Researcher: The target is a bacterial Bro-N domain-containing protein, possibly a single domain of it: MPNEKLYVEVIVRFDTGGNVIPKEIVWHDGRHFSIDRILDVRQAASLKAGGQGDRYTIRIGGQLRYLFFERSAERTGRTLGKWFITAA

The starting nanobody, numbered sequentially along the chain, is: QVQLAETGGGLVQPGGARTLSCAASESLSSFDYMGWYRQAPGKPRELVAEIKSDGSTKYGDSLKGRFTISRDNAANTVNLQMNNLAPEDTALYYCNAGLKGGGIPILYWGQGTQVTVSS

In silico complex, binder last:
């Protein structure tokens, strides 16, 4: 199967402790979906390309879903990483 | 288990036309949207066309009105009409769908169908 990732825009909050808290997924049609709860965060062992990132287990719209953060390898610049979901 | 099956790929001459079809294993009413992406070798996958449940459509920026997406509820397919094809349209074309849910759509991809515009 070809690439199953769908990169999505995510609105995040950084708290005073420096934790990243994803708050909303912005769908490519402009709709905003609020993340109701973050249930778990762990290092994703099998991210392709880059090899570094985290998997968030989230509750969104009454569903449990995985939201992935793929960290950028660049030390400088404006890009910290990219968020994606996967196909079923 | 949603399945998406693409048909209609193949070899076509420059200036030619071709229709791709995507048959879904569930009624089209189950989907928030359906559409087409394409990927040429060495390039990222890009949006070609999308049709939402309300009938609104969206097209990739580079297509300039040459492609038209439509639904056929009787056949349970989403179709992509491609006109005036050029070598830069050579790619693997994927059907894409988002199944309705309470939250973000559940994403499905087809296996892809190759369109090759001969040089």
């Amino acid at each position: 199967m070809p690439n199953e990732k769908l990169y999505v825009e995510v609105i995040v909050r950084f708290d005073t402790g420096g934790n990243v808290i994803p708050k909303e997924i912005v769908w490519h049609d402009g709709r905003h979906f609020s993340i109701d709860r973050i249930l778990d965060v762990r290092q994703a062992a099998s991210l392709k390309a880059g090899g570094q990132g985290d998997r968030y287990t989230i509750r969104i719209g009454g569903q449990l879903r995985y939201l992935f953060f793929e960290r950028s390898a660049e030390r400088t610049g404006r890009t910290l990483g990219k968020w994606f979901i996967t196909a079923a | 288990q949603v399945q998406l099956a693409e048909t209609g790929g193949g070899l076509v001459q420059p200036g030619g036309a071709r229709t791709l079809s995507c048959a879904a294993s569930e009624s089209l009413s189950s989907f928030d949207y359906m559409g087409w992406y394409r990927q040429a070798p060495g390039k990222p996958r890009e949006l070609v066309a999308e049709i939402k449940s309300d009938g609104s459509t969206k097209y990739g920026d580079s297509l300039k009105g040459r492609f038209t997406i439509s639904r056929d509820n009787a056949a349970n397919t989403v179709n992509l009409q491609m006109n005036n094809l050029a070598p830069e349209d050579t790619a693997l074309y994927y059907c894409n769908a988002g199944l309705k849910g309470g939250g973000i759509p559940i994403l499905y991809w087809g296996q892809g169908t190759q369109v090759t515009v001969s040089s």

Modeller: All structures and effects on binding here are computed, not measured.

Researcher: The first variant is G103S+L107K+Y108D, in the nanobody's CDR3. G103 grazes the target's F33, I60, G61 and Q63. L107 packs against target L6 and A87 and forms a backbone hydrogen bond with A88, which Y108 also touches. What happens?

Modeller: The combination is predicted to diminish binding sharply, and no reliable pose emerges. Placing two charges against nonpolar residues may be costly, but the three effects cannot be separated. The starting design remains the parent.

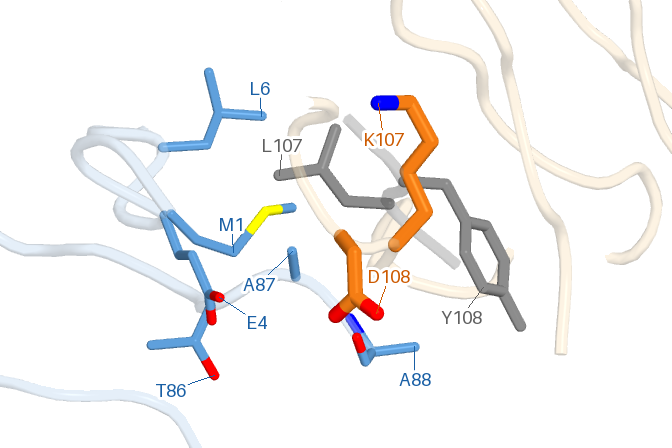
L107K and Y108D laid onto the parent's pose near target L6, A87 and A88, with old side chains gray, new ones orange and target residues blue. Only one of the repeated predictions is pictured each time, with dashes for its possible hydrogen bonds; only those that persist from model to model count as bonds in the text.

Researcher: What about E50V in CDR2, where the glutamate rests against the target's H28?

Modeller: That is predicted to boost binding, so it becomes the parent. Valine keeps the H28 contact, while the binder's Y33 now packs against that histidine and Y37 hydrogen-bonds to it. Binder W109 also reaches target L6. Removing a negative charge near the target's acidic D29 probably lets this loop sit more comfortably.

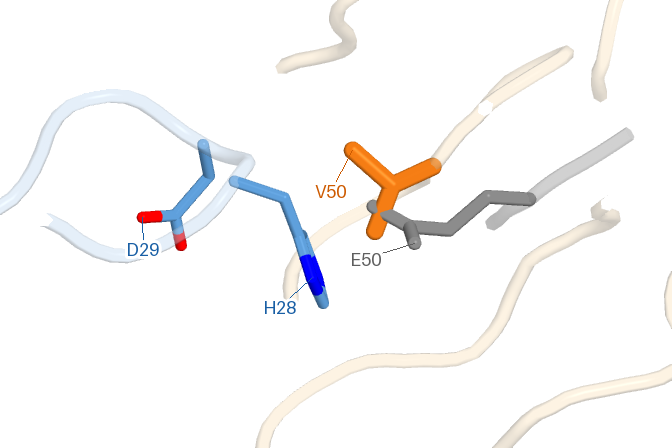
E50V beside target H28 and D29.

Researcher: In this parent, L107 touches target L6, W27, I85 and A87, with its backbone bonded to A88. How does L107F fare?

Modeller: A boost in binding is predicted, and F107 is carried forward. The ring keeps all those contacts and adds target T86, although binder I104 loses target I85 and P105 loses a backbone hydrogen bond to target R65. The larger, flat side chain likely covers this hydrophobic patch more fully.

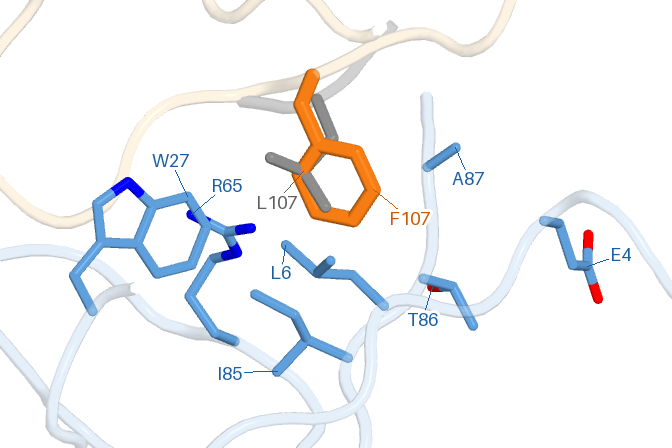
L107F among target L6, W27, I85, T86 and A87.

Researcher: Next is G103L+I104Y+Y108L. G103 skims target F33, G61 and Q63, and Y108 lies on A88. I104 packs against target I25, W27, F33, I60 and R65, with a backbone hydrogen bond to R65.

Modeller: Together they are predicted to diminish binding greatly, so the parent stays. Y104 keeps the packing partners but loses the hydrogen bond, L103 presses on target G61, and L108 hardly reaches A88. Extra bulk may displace the loop's backbone, though no single substitution can be blamed.

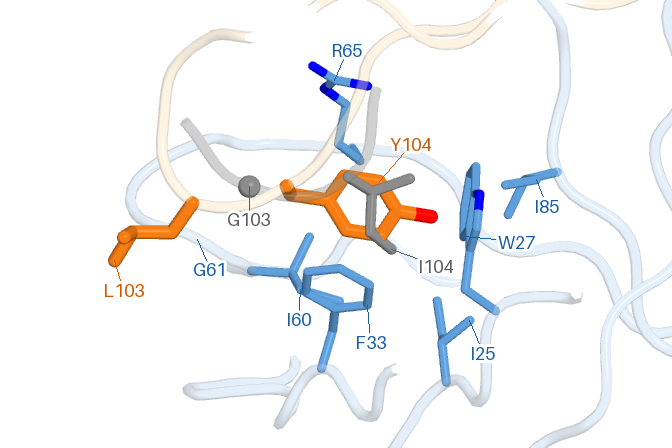
I104Y and G103L near target I25, W27, F33, I60, G61 and R65.

Researcher: And Y33I+G102P+G103S? Y33, in CDR1, packs against target W27 and H28. The backbone of G102 hydrogen-bonds to target Q63, and G103 makes only its glancing contacts.

Modeller: This set is predicted to boost binding, and all three enter the parent. I33 contacts target D29 instead, and P102 trades the hydrogen bond for packing against Q63. S103 hydrogen-bonds to the backbone of target I60 and packs against G61 and Q63. Framework R45 also gains a salt bridge to target E4. Replacing two flexible glycines may steady CDR3, but the credit belongs to the group.

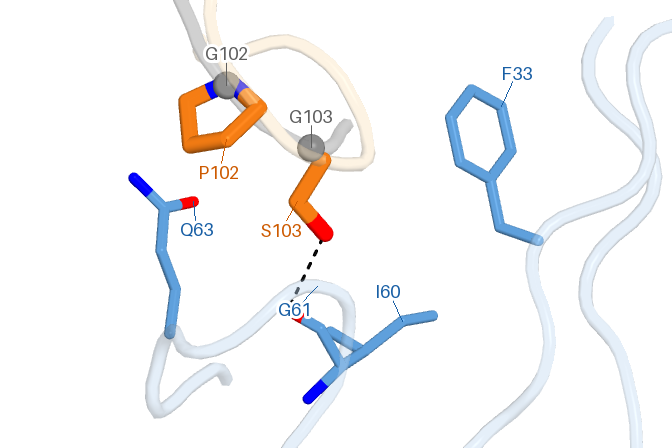
G103S and G102P beside target F33, I60, G61 and Q63.

Researcher: What does S103W do, given the serine's bond to the target's I60 backbone and its contacts with G61 and Q63?

Modeller: It is predicted to diminish binding severely. Tryptophan still touches G61 and Q63, but the hydrogen bond disappears. The binder also loses the contact between P102 and target Q63, and R45's salt bridge. The large ring probably pushes CDR3 away from this turn in the target. We keep serine.

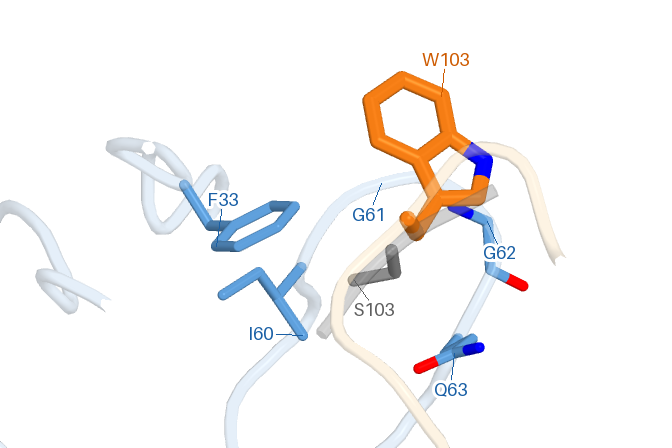
S103W near target F33, I60, G61, G62 and Q63.

Researcher: The binder's I106 only brushes target R65 and A88. What is the prediction for I106P?

Modeller: Binding is predicted to diminish steeply, with no dependable pose, so the parent is unchanged. Those light contacts don't explain the result. Proline restricts the backbone and removes its amide hydrogen, and directly after P105 it may distort the stretch that positions I104 and F107.

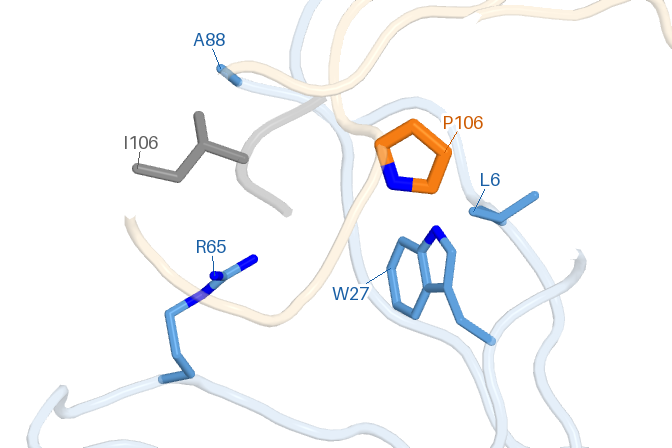
I106P laid onto the parent's pose near target L6, W27, R65 and A88.

Researcher: Consider S103Y+I106R+F107H. S103 bonds to target I60, I106 lightly touches R65 and A88, and F107 covers the patch around L6, W27 and I85.

Modeller: The three are predicted to diminish binding drastically, leaving no trustworthy pose, and none is kept. Tyrosine removes the serine's hydrogen bond, arginine brings positive charge near target R65, and histidine makes a hydrophobic contact more polar. Any of these could contribute.

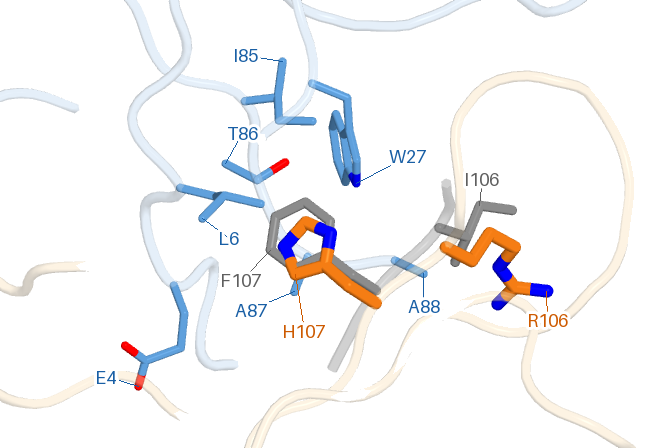
F107H and I106R near target L6, W27, I85, A87 and A88.

Researcher: How about S103V, again replacing the serine that bonds to the target's I60 backbone?

Modeller: Valine is predicted to diminish binding, though less than tryptophan, so serine stays. It packs against target F33 and G61 but has no hydroxyl to offer I60. The added nonpolar contact apparently fails to make up for that bond.

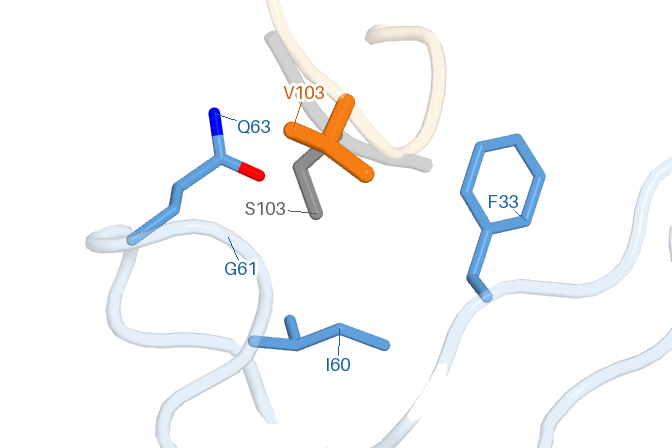
S103V beside target F33, I60, G61 and Q63.

Researcher: And S103Y alone, in that same spot against target I60, G61 and Q63?

Modeller: The prediction is greatly diminished binding, and the parent stands. Like tryptophan, tyrosine touches G61 and Q63 but loses the I60 bond, along with P102's packing and R45's salt bridge. Its hydroxyl is presumably too far from the backbone to substitute for serine's. Both size and hydrogen bonding seem to matter here.

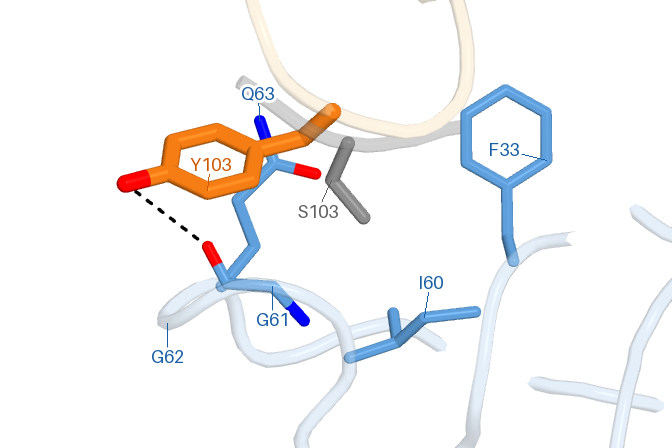
S103Y near target F33, I60, G61, G62 and Q63.

Researcher: The binder's P105 rests on target W27, and its backbone hydrogen-bonds to R65. What follows from P105E?

Modeller: Glutamate is predicted to diminish binding heavily, and the complex cannot be placed with confidence. Proline probably both shapes CDR3 and gives the tryptophan a nonpolar ring to pack against. A flexible, charged side chain does neither well, even with target arginines nearby. P105 is retained.

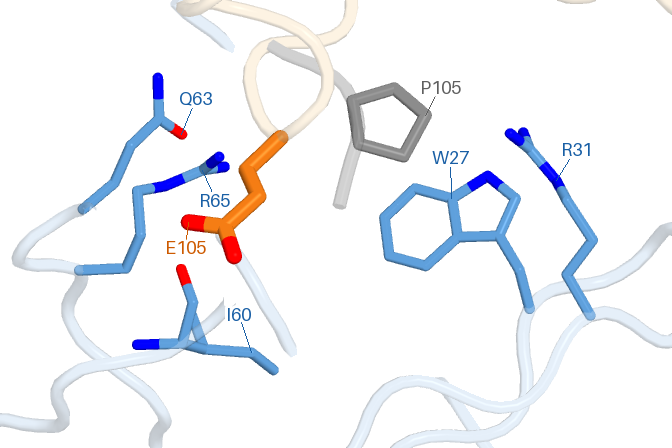
P105E laid onto the parent's pose near target W27, R31 and R65.

Researcher: Now take K52E+P102H+P105E. K52 in CDR2 contacts target D29, P102 lies against Q63, and P105 against W27.

Modeller: This variant is also predicted to diminish binding strongly, without a credible pose, and is set aside. E52 would put like charges together at target D29, and CDR3 loses both prolines. However, P105E alone gives a large predicted loss, so this says little about the other two.

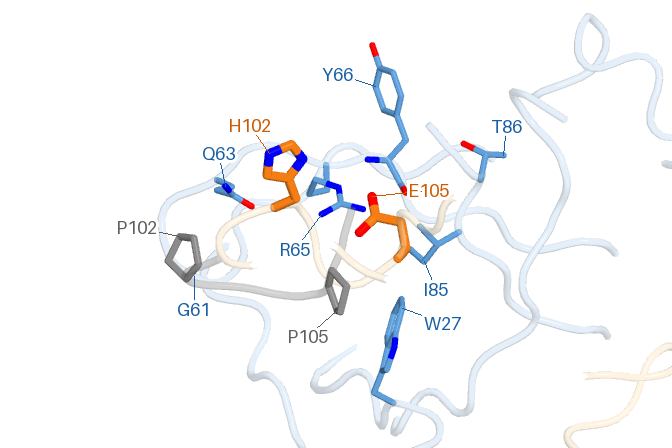
P105E and P102H laid onto the parent's pose near target W27, Q63 and R65.

Researcher: In CDR1, D32 forms a salt bridge with the target's R31. What about D32Q?

Modeller: Expect binding to diminish by a wide margin. The neutral glutamine scarcely reaches R31, and the salt bridge between binder R45 and target E4 goes too. Binder K58 gains a hydrogen bond to the backbone of target H28, evidently without compensating. The charge pair at R31 likely anchors this side of the interface, so D32 stays.

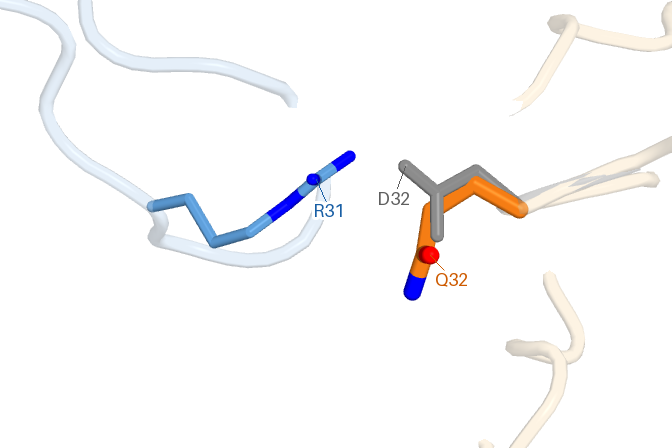
D32Q beside target R31.

Researcher: What of F107S, where the phenylalanine spans target L6, W27, I85, T86 and A87?

Modeller: Serine is predicted to diminish binding dramatically, and no convincing pose remains. Its backbone could in principle still bond to target A88, but so small and polar a side chain would leave the patch uncovered. That fits the predicted gain from leucine to phenylalanine, which we keep.

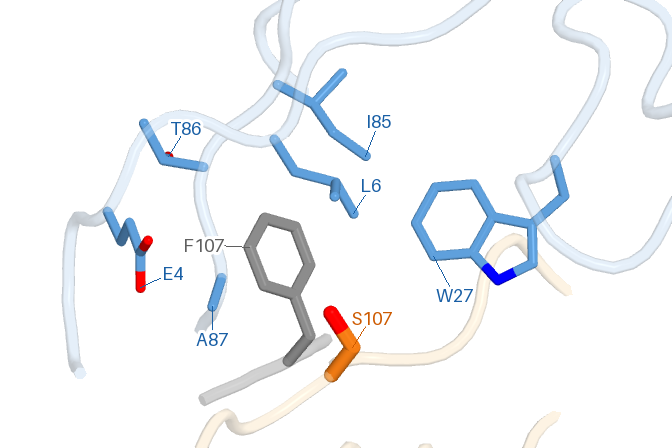
F107S among target L6, W27, I85, T86 and A87.

Researcher: How does I106Y compare with the isoleucine, which just grazes target R65 and A88?

Modeller: Predicted binding is essentially unchanged, so I106 remains. Tyrosine packs more fully against both residues. Meanwhile, the binder's framework gains contacts with target N3, and R45 loses its salt bridge to E4. This position seems to have room for bulk, suggesting that proline's problem lies in the backbone.

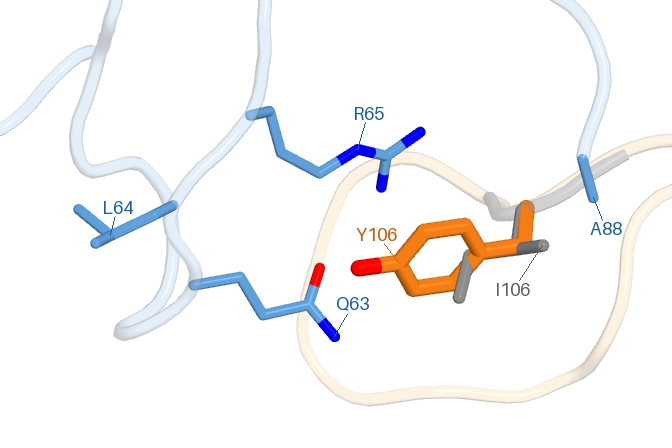
I106Y near target Q63, L64, R65 and A88.

Researcher: And D32P, replacing the aspartate paired with the target's R31?

Modeller: A large drop is predicted: binding diminishes and no reliable pose is found. Like glutamine, proline removes the negative charge, and it may also bend CDR1 unfavorably. The parent keeps D32.

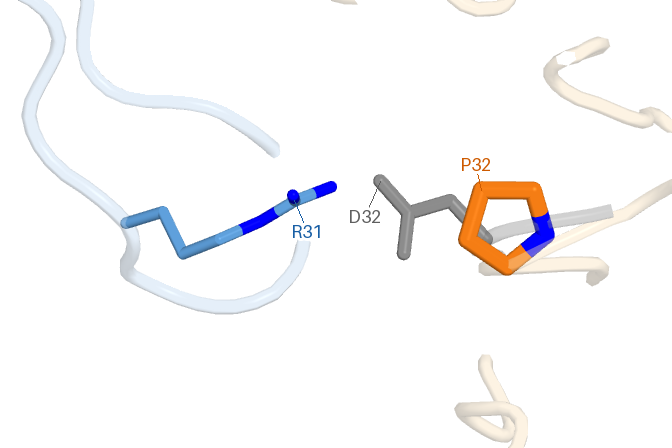
D32P laid onto the parent's pose beside target R31.

Researcher: Which design is best overall?

Modeller: The one carrying Y33I+E50V+G102P+G103S+L107F. It is predicted to boost binding greatly over the start, with a confidently modelled interface: QVQLAETGGGLVQPGGARTLSCAASESLSSFDIMGWYRQAPGKPRELVAVIKSDGSTKYGDSLKGRFTISRDNAANTVNLQMNNLAPEDTALYYCNAGLKGPSIPIFYWGQGTQVTVSS

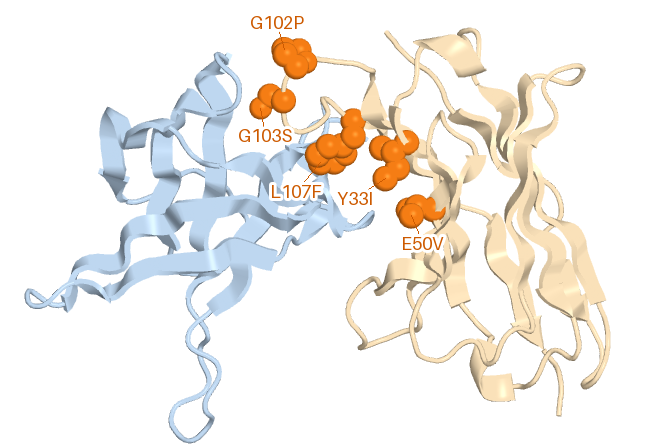
The final complex, with the target pale blue, the binder pale orange and side chains that differ from the start as orange spheres.

Researcher: What does this target want from a binder?

Modeller: The predictions favor a CDR3 that lays nonpolar side chains across the target's strands. Position 107 suits a large hydrophobic residue, with phenylalanine the best tried, over target L6, W27 and I85. P105 rests on target W27, and I104 fits among I25, W27, F33 and I60, though it is never changed alone. Backbone hydrogen bonds to target R65 and A88 hold this stretch in place.

Around that core, the predictions favor a small hydrogen-bonding serine at binder position 103, an aspartate at 32 facing target R31, and valine over glutamate at 50, near target H28 and D29. I33 and P102 are supported only as part of a group, while position 106 accepts isoleucine or tyrosine.

They argue against aromatic bulk or valine at 103, glutamate at 105, proline at 106, a small polar residue at 107, and losing the negative charge at 32.